The binder covers a largely hydrophobic face of a regulatory protein from Streptomycetaceae, a surface formed by several β-strands and their neighboring loops. The target sequence, which may represent a single domain, is: MAKPFARVDVSESLFMIATLPVPKVKNQETGEVATDRATGAAMYIVNLLETSGGQAQVLKITVAEPGLPEGLAPGMTVRPVKLIASPWANVFGDQVNSGLSYRAEGLELVK

The starting design is a helical minibinder of 75 residues: SRRLIRELIRRLARAMEQLGENDSEEIRQLRRRFEITIDELRKKAESGNEEDYEEIEILITALEGMIERYEELQN

Folding the sequences together gives this model.
């Protein structure tokens, strides 16, 4: 079964770099970095501050290295390109934990 | 502790107010985002939920980044 995902509408939101990109760690014990299955590129975690309609939230997204422009700094305005949300769930005993993970093809700097 | 976060919020708000009156569109957007973000931080600090502490740290970092970006844009 193909894994479900949804494309996220970003047209009414503004995004700002909250934290600089850091490598996404796949295995904490080894320090192994997650890579894009199609290309092998290293994956990064970026926290964006999303503001919309007088509200703000932190959005943690995964972006492969080629999608990150050079010179990112906190406070810069960006737009995520092709932002998708994918559901996840894990079973721990008789309990299920679930949520959404976010991934973008890249970030574009906005002036 | 909520008291410490409230003191930090006051310091962040004062720092932004002291950054002068230069008025480009990017600076206006930074101020609007700052106001929205600091209001969100106040709400989370008042609720006191430990689940929010990681987000509180990120919101503080974002507010600090906006101040730094403002300073860069004035140069």
């Amino acid at each position: 079964m193909a894994k479900p995902f949804a494309r996220v509408d970003v047209s009414e939101s503004l995004f700002m770099i909250a934290t600089l990109p850091v490598p996404k760690v796949k295995n904490q014990e080894t320090g192994e970095v997650a890579t894009d299955r199609a290309t092998g590129a290293a994956m990064y975690i970026v926290n964006l501050l999303e503001t919309s309609g007088g509200q703000a939230q932190v959005l943690k997204i995964t972006v492969a290295e080629p999608g990150l422009p050079e010179g990112l700094a906190p406070g810069m305005t960006v737009r995520p390109v092709k932002l998708i949300a994918s559901p996840w769930a894990n079973v721990f005993g008789d309990q299920v934990n679930s949520g959404l993970s976010y991934r973008a093809e890249g970030l574009e700097l906005v002036k | 502790s909520r008291r410490l976060i409230r003191e930090l919020i006051r310091r962040l708000a004062r720092a932004m107010e002291q950054l002068g009156e230069n008025d480009s569109e990017e600076i206006r957007q930074l101020r609007r985002r700052f106001e929205i973000t600091i209001d969100e931080l106040r709400k989370k600090a008042e609720s006191g939920n430990e689940e929010d502490y990681e987000e509180i740290e990120i919101l503080i970092t974002a507010l600090e980044g906006m101040i730094e970006r403002y300073e860069e844009l004035q140069n």

Its second helix lies against target Leu14, Leu49, Thr77 and the stretch from Gly54 to Ala56. Its third helix meets target Met16, Ala18, Asn47, Val58, Lys60 and Gly75. All structures and effects on binding described here come from computational prediction, and none is measured. Every mutation is in the binder, and each variant is built on and compared with the current lead, initially the starting design.

Leu30Phe enlarges a helix 2 residue that has no steady contact with the target. The variant scores level with the current lead and is not kept. The ring only grazes target Gly75, while binder Arg33 loses its packing against target Thr77. The extra bulk appears to be tolerated without adding much.

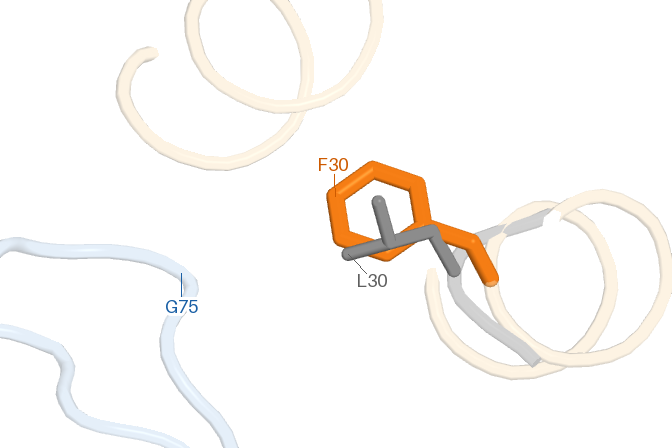
Leu30Phe beside target Gly75, with the old side chain in gray, the new one in orange and the target in blue. Dashes in these pictures mark polar contacts in a single prediction; a bond that most other predictions lack is treated as absent in the text.

Leu30Val, Thr37Phe and Met66Ala are introduced together. Leu30 makes no lasting contact, Thr37 in helix 2 rests on target Leu49, and Met66 in helix 3 rests on target Met16. The combination is predicted to destabilize the complex severely. No reliable binding mode emerges, so the new contacts cannot be read. Crowding at position 37 and lost packing at position 66 are both plausible, but the mutations cannot be separated.

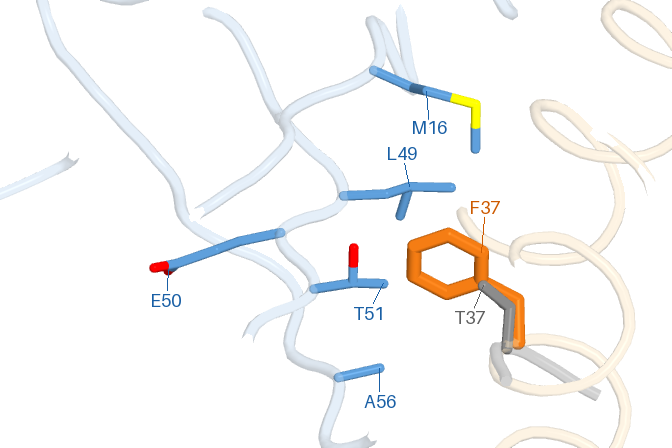
Thr37Phe with target Met16, Leu49, Glu50, Thr51 and Ala56.

Ile36Leu alters the helix 2 side chain that lies across target Gly54, Gln55 and Ala56. Predicted binding is essentially unchanged, and Ile36 stays. Leucine keeps the contact with Gly54 and exchanges the others for target Thr51, suggesting that this patch accepts either shape of aliphatic side chain.

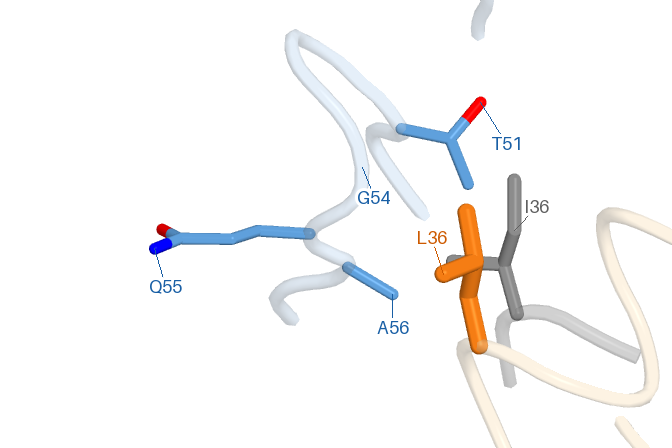
Ile36Leu with target Thr51, Gly54, Gln55 and Ala56.

Met66Thr puts a short, polar residue in place of the methionine that packs against target Met16. The result is a predicted loss. Threonine only brushes target Met16 and Gly75, and binder Arg33 no longer packs against target Thr77. Binder Glu55 gains a hydrogen bond to the backbone of target Val58, and binder Arg69 reaches target Met76, but these do not compensate. Threonine is probably too short to cover the hydrophobic surface here.

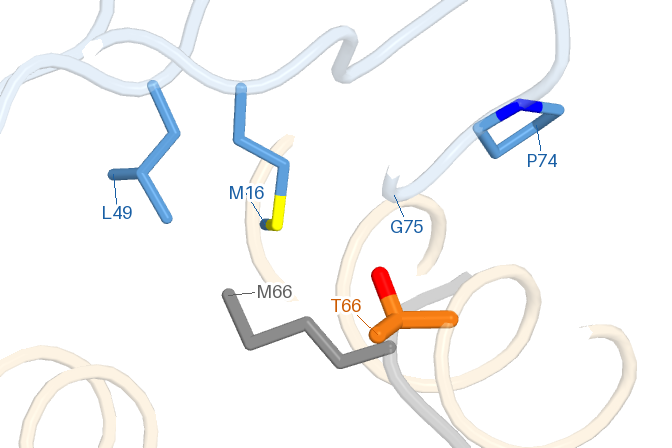
Met66Thr with target Met16, Leu49, Pro74 and Gly75.

Glu51Ala removes a charge from helix 3 at a position with no steady target contact. The variant scores about the same as the current lead and is set aside. Alanine also stays clear of the target, consistent with a position outside the interface.

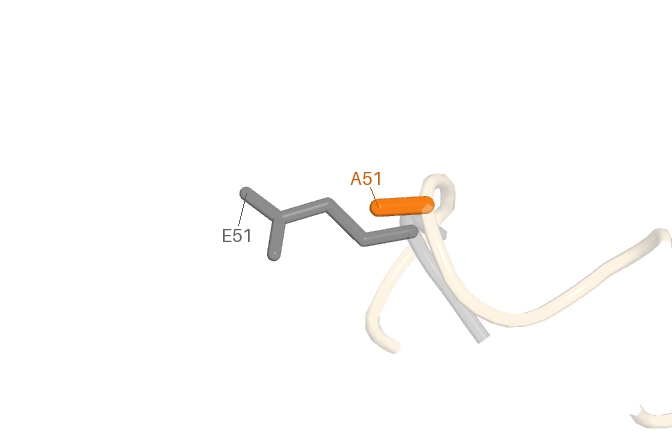
Glu51Ala, with no target residue near enough to be drawn.

Ile36Asp places a carboxylate where isoleucine covers target Gly54, Gln55 and Ala56. This variant scores below the current lead. Aspartate retains only the contact with Gly54. Since leucine is tolerated, the likely cause is the loss of nonpolar surface, together with the cost of partly shielding an unpaired charge from water.

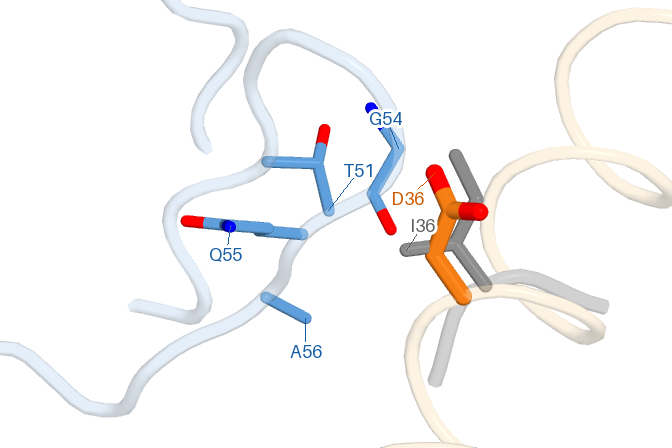
Ile36Asp with target Thr51, Gly54, Gln55 and Ala56.

Arg33Val shortens a helix 2 residue that packs against target Leu14 and Thr77 and hydrogen bonds to the latter. The mutation is predicted to stabilize the complex, and this variant becomes the current lead. Valine packs against target Met16, and further contacts form between binder Gln29 and target Leu14, binder Leu30 and target Met16, and binder Thr61 and target Thr19. A compact nonpolar side chain may let the helices settle more fully onto the target, outweighing the lost hydrogen bond.

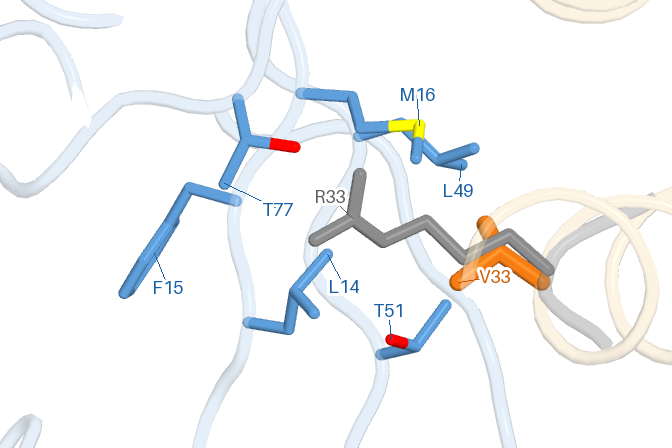
Arg33Val with target Leu14, Met16, Leu49 and Thr77 among the surrounding residues.

Met66Phe, made with Val33 in place, substitutes an aromatic ring for the flexible chain resting on target Met16. It brings a predicted gain and is carried forward. Phenylalanine keeps that contact and extends to target Leu49, Pro74 and Gly75. In helix 2, Gln29 now hydrogen bonds to target Thr77, Leu30 reaches target Gly75, and Val33 reaches target Leu49. The ring seems to fill a hydrophobic site that methionine covers partly and threonine hardly at all.

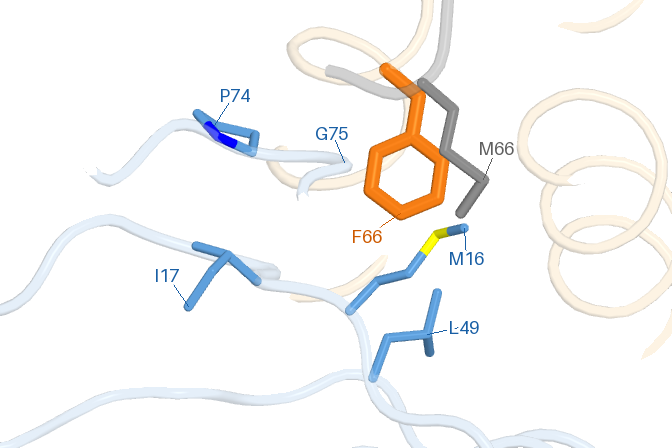
Met66Phe with target Met16, Ile17, Leu49, Pro74 and Gly75.

Leu30Ile changes the branching of a side chain that now packs against target Met16 and Gly75. The variant scores far below the current lead. Isoleucine makes only marginal contact with target Met16. Although binder Ile36 gains target Thr51, the Gln29 hydrogen bond disappears, binder Thr61 leaves target Thr19, and binder Phe66 leaves target Pro74. Branching close to the backbone may fit poorly here, a feature shared by the earlier valine but not by leucine or phenylalanine.

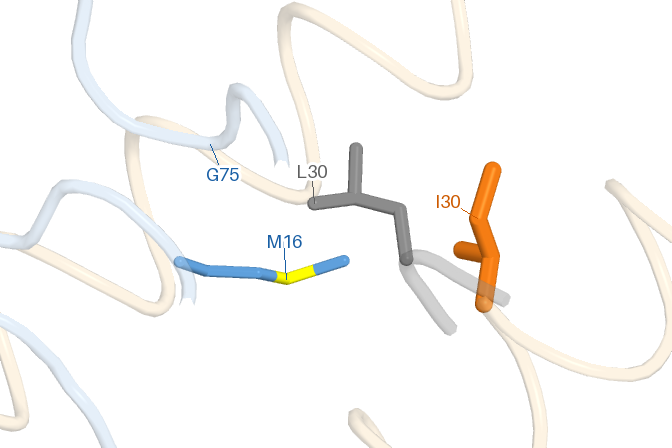
Leu30Ile with target Met16 and Gly75.

Gln29Tyr, Leu30Ser and Arg69Ile are combined. Gln29 touches target Leu14 and Met16 and hydrogen bonds to target Thr77, Leu30 lies on target Met16 and Gly75, and Arg69 in helix 3 lies on target Gly75 and Met76. A large predicted loss follows. Tyrosine packs against target Leu14 and Thr77, serine takes over the hydrogen bond, and isoleucine keeps the partners of arginine. Some packing is gained elsewhere, but the salt bridge from binder Glu54 to target Lys60 breaks, binder Thr61 leaves target Thr19, and binder Phe66 leaves target Leu49. Lost hydrophobic cover at position 30 may contribute, although no mutation is isolated.

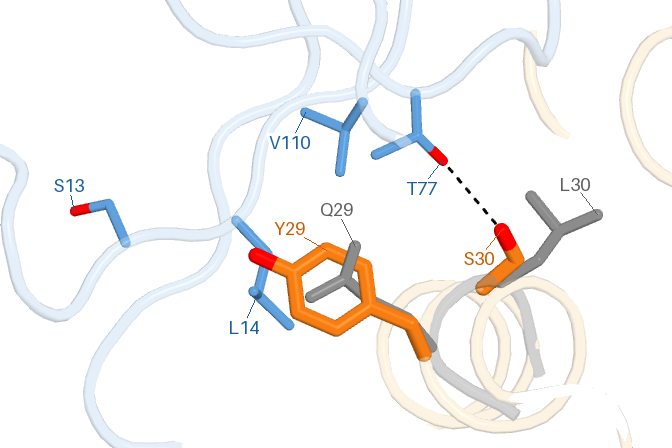
Gln29Tyr and Leu30Ser with target Ser13, Leu14, Thr77 and Val110, the earlier binder superimposed on the new pose.

Glu25Pro, Glu40Ala and Leu59Ala affect both interface helices. Glu25 has no steady partner, Glu40 rests on target Ala56, and Leu59 rests on target Val58. Together they are predicted to destabilize the complex. Proline remains off the target, and both alanines keep only a faint touch on their partners. Binder Ile36 gains target Thr51, but Leu30 loses target Met16 and Gly75, and Val33 loses target Leu49. Thinner packing, or an effect of proline on helix 2, could be responsible.

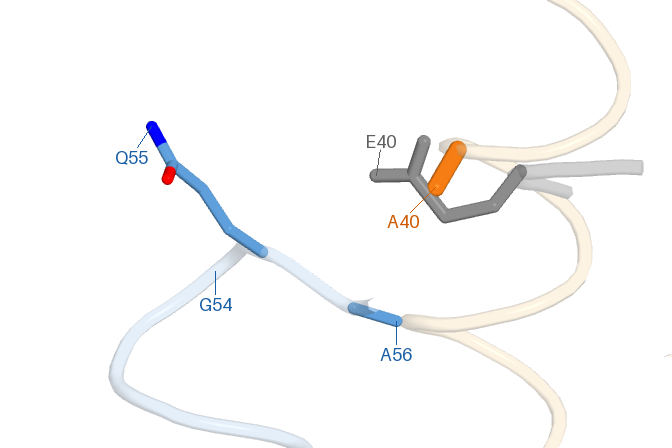
Glu40Ala with target Gly54, Gln55 and Ala56.

Ser24Asp, Arg28Gln and Thr61Gln are made together. Ser24, in a loop, and Arg28, in helix 2, have no steady target contact, while Thr61 in helix 3 packs against target Thr19. The variant scores above the current lead and replaces it, carrying all three mutations forward. Gln61 still meets target Thr19, Asp24 and Gln28 remain off the target, and binder Val33 loses target Leu49. The contacts do not explain the gain. Aspartate might help cap the start of helix 2, but no single mutation can be credited.

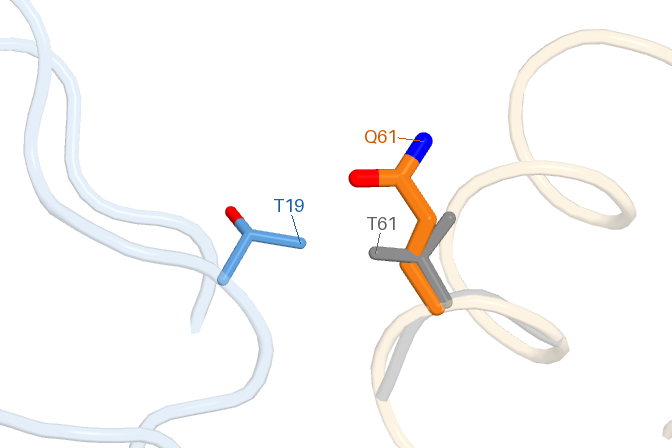
Thr61Gln with target Thr19.

Glu55Lys reverses the charge of a helix 3 residue that packs against target Val58 and hydrogen bonds to its backbone. The predicted loss is large. Lysine scarcely reaches Val58, the bond from binder Gln29 to target Thr77 is lost, and binder Arg69 leaves target Met76. A carboxylate can accept a hydrogen bond from a backbone amide whereas lysine cannot, so the mutation probably removes an anchor for helix 3.

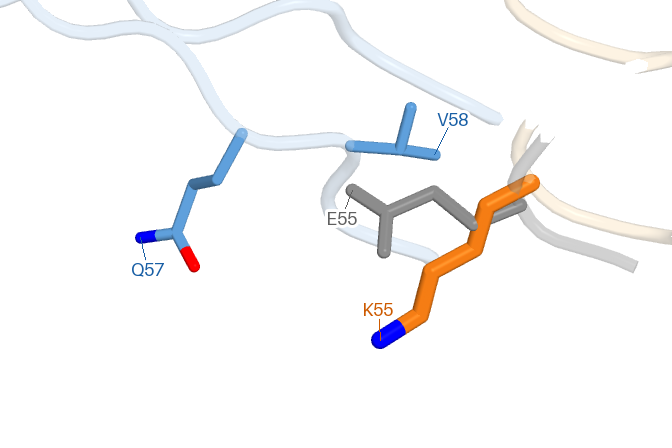
Glu55Lys with target Gln57 and Val58.

Leu30Asp introduces a charge where leucine packs against target Met16. The mutation is predicted to destabilize the complex strongly. Aspartate merely skims target Met16 and Thr77, and binder Gln29 again loses its hydrogen bond. A short, charged side chain is probably a poor partner for methionine, in keeping with a need for nonpolar reach at this position.

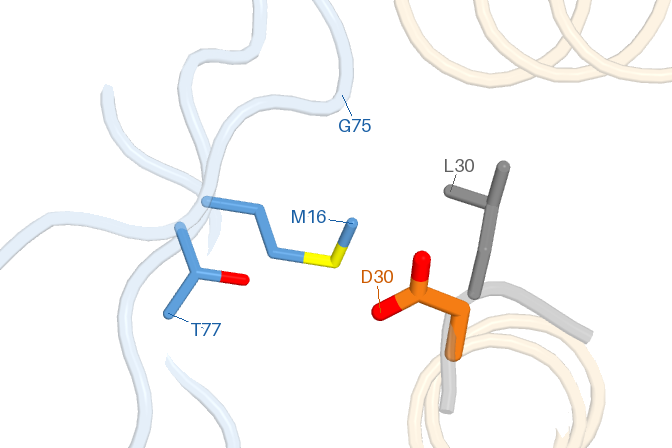
Leu30Asp with target Met16, Gly75 and Thr77.

Glu55Arg, Gln61Leu and Phe66Trp all fall in helix 3. Glu55 engages target Val58 and its backbone, Gln61 touches target Thr19, and Phe66 sits among target Met16, Leu49, Pro74 and Gly75. The variant scores far below the current lead, and its placement on the target is too uncertain to assign contacts. Arginine, like lysine, cannot act as the hydrogen bond acceptor, which may be enough to explain the result. The effects of leucine and tryptophan remain unresolved.

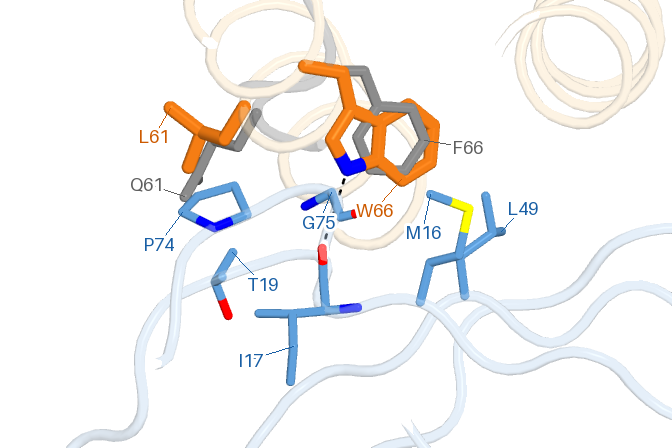
Phe66Trp and Gln61Leu with target Met16, Thr19, Leu49, Pro74 and Gly75 among the nearby residues.

Ile36Met, Leu59Val and Gly65Tyr are applied together. Ile36 covers target Gly54, Gln55 and Ala56, Leu59 rests on target Val58, and Gly65 in helix 3 lightly touches target Pro74. The outcome is a large predicted loss, with no dependable model of the complex. Tyrosine may lack room where glycine approaches the target, or valine may fall short of its partner, but neither idea is tested alone.

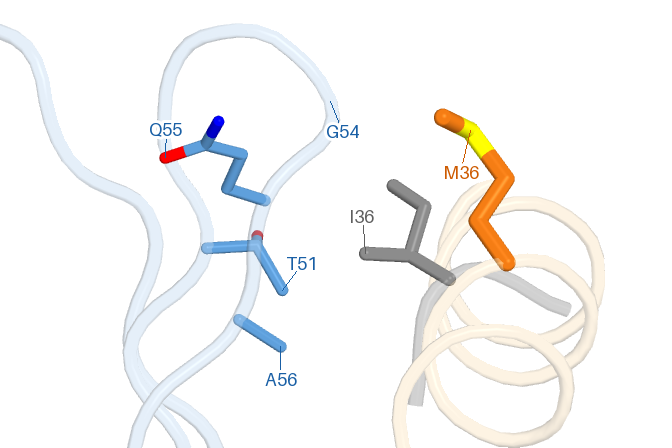
Ile36Met with target Thr51, Gly54, Gln55 and Ala56, the variant superimposed on the pose of the earlier design.

The best design overall carries Ser24Asp, Arg28Gln, Arg33Val, Thr61Gln and Met66Phe. It scores far above the starting design, and its interface is predicted with confidence. Its sequence is: SRRLIRELIRRLARAMEQLGENDDEEIQQLRRVFEITIDELRKKAESGNEEDYEEIEILIQALEGFIERYEELQN

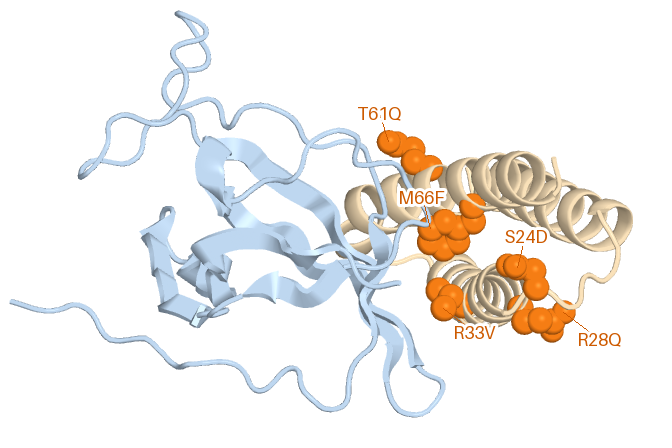
The final complex, with the target in pale blue, the binder in pale orange and side chains that differ from the starting design as orange spheres.

For this target, the predictions favor close hydrophobic packing around its Met16. In the binder, that means leucine at 30, a compact nonpolar residue such as valine at 33, and phenylalanine at 66, which also reaches target Leu49, Pro74 and Gly75. Isoleucine or leucine suits binder position 36, beside target Gly54. Binder Thr37 on target Leu49, Glu40 on target Ala56, and Ile58 and Leu59 on target Val58 complete much of the packing, though none is varied alone.

Around this core, the favored design has Glu55 bonding to the backbone of target Val58, Glu54 pairing with target Lys60, and Gln29 bonding to target Thr77. The evidence is direct only for Glu55. The predictions argue against a positive charge at binder position 55, aspartate at 30 or 36, a short polar residue at 66, and even the conservative exchange of leucine for isoleucine at 30.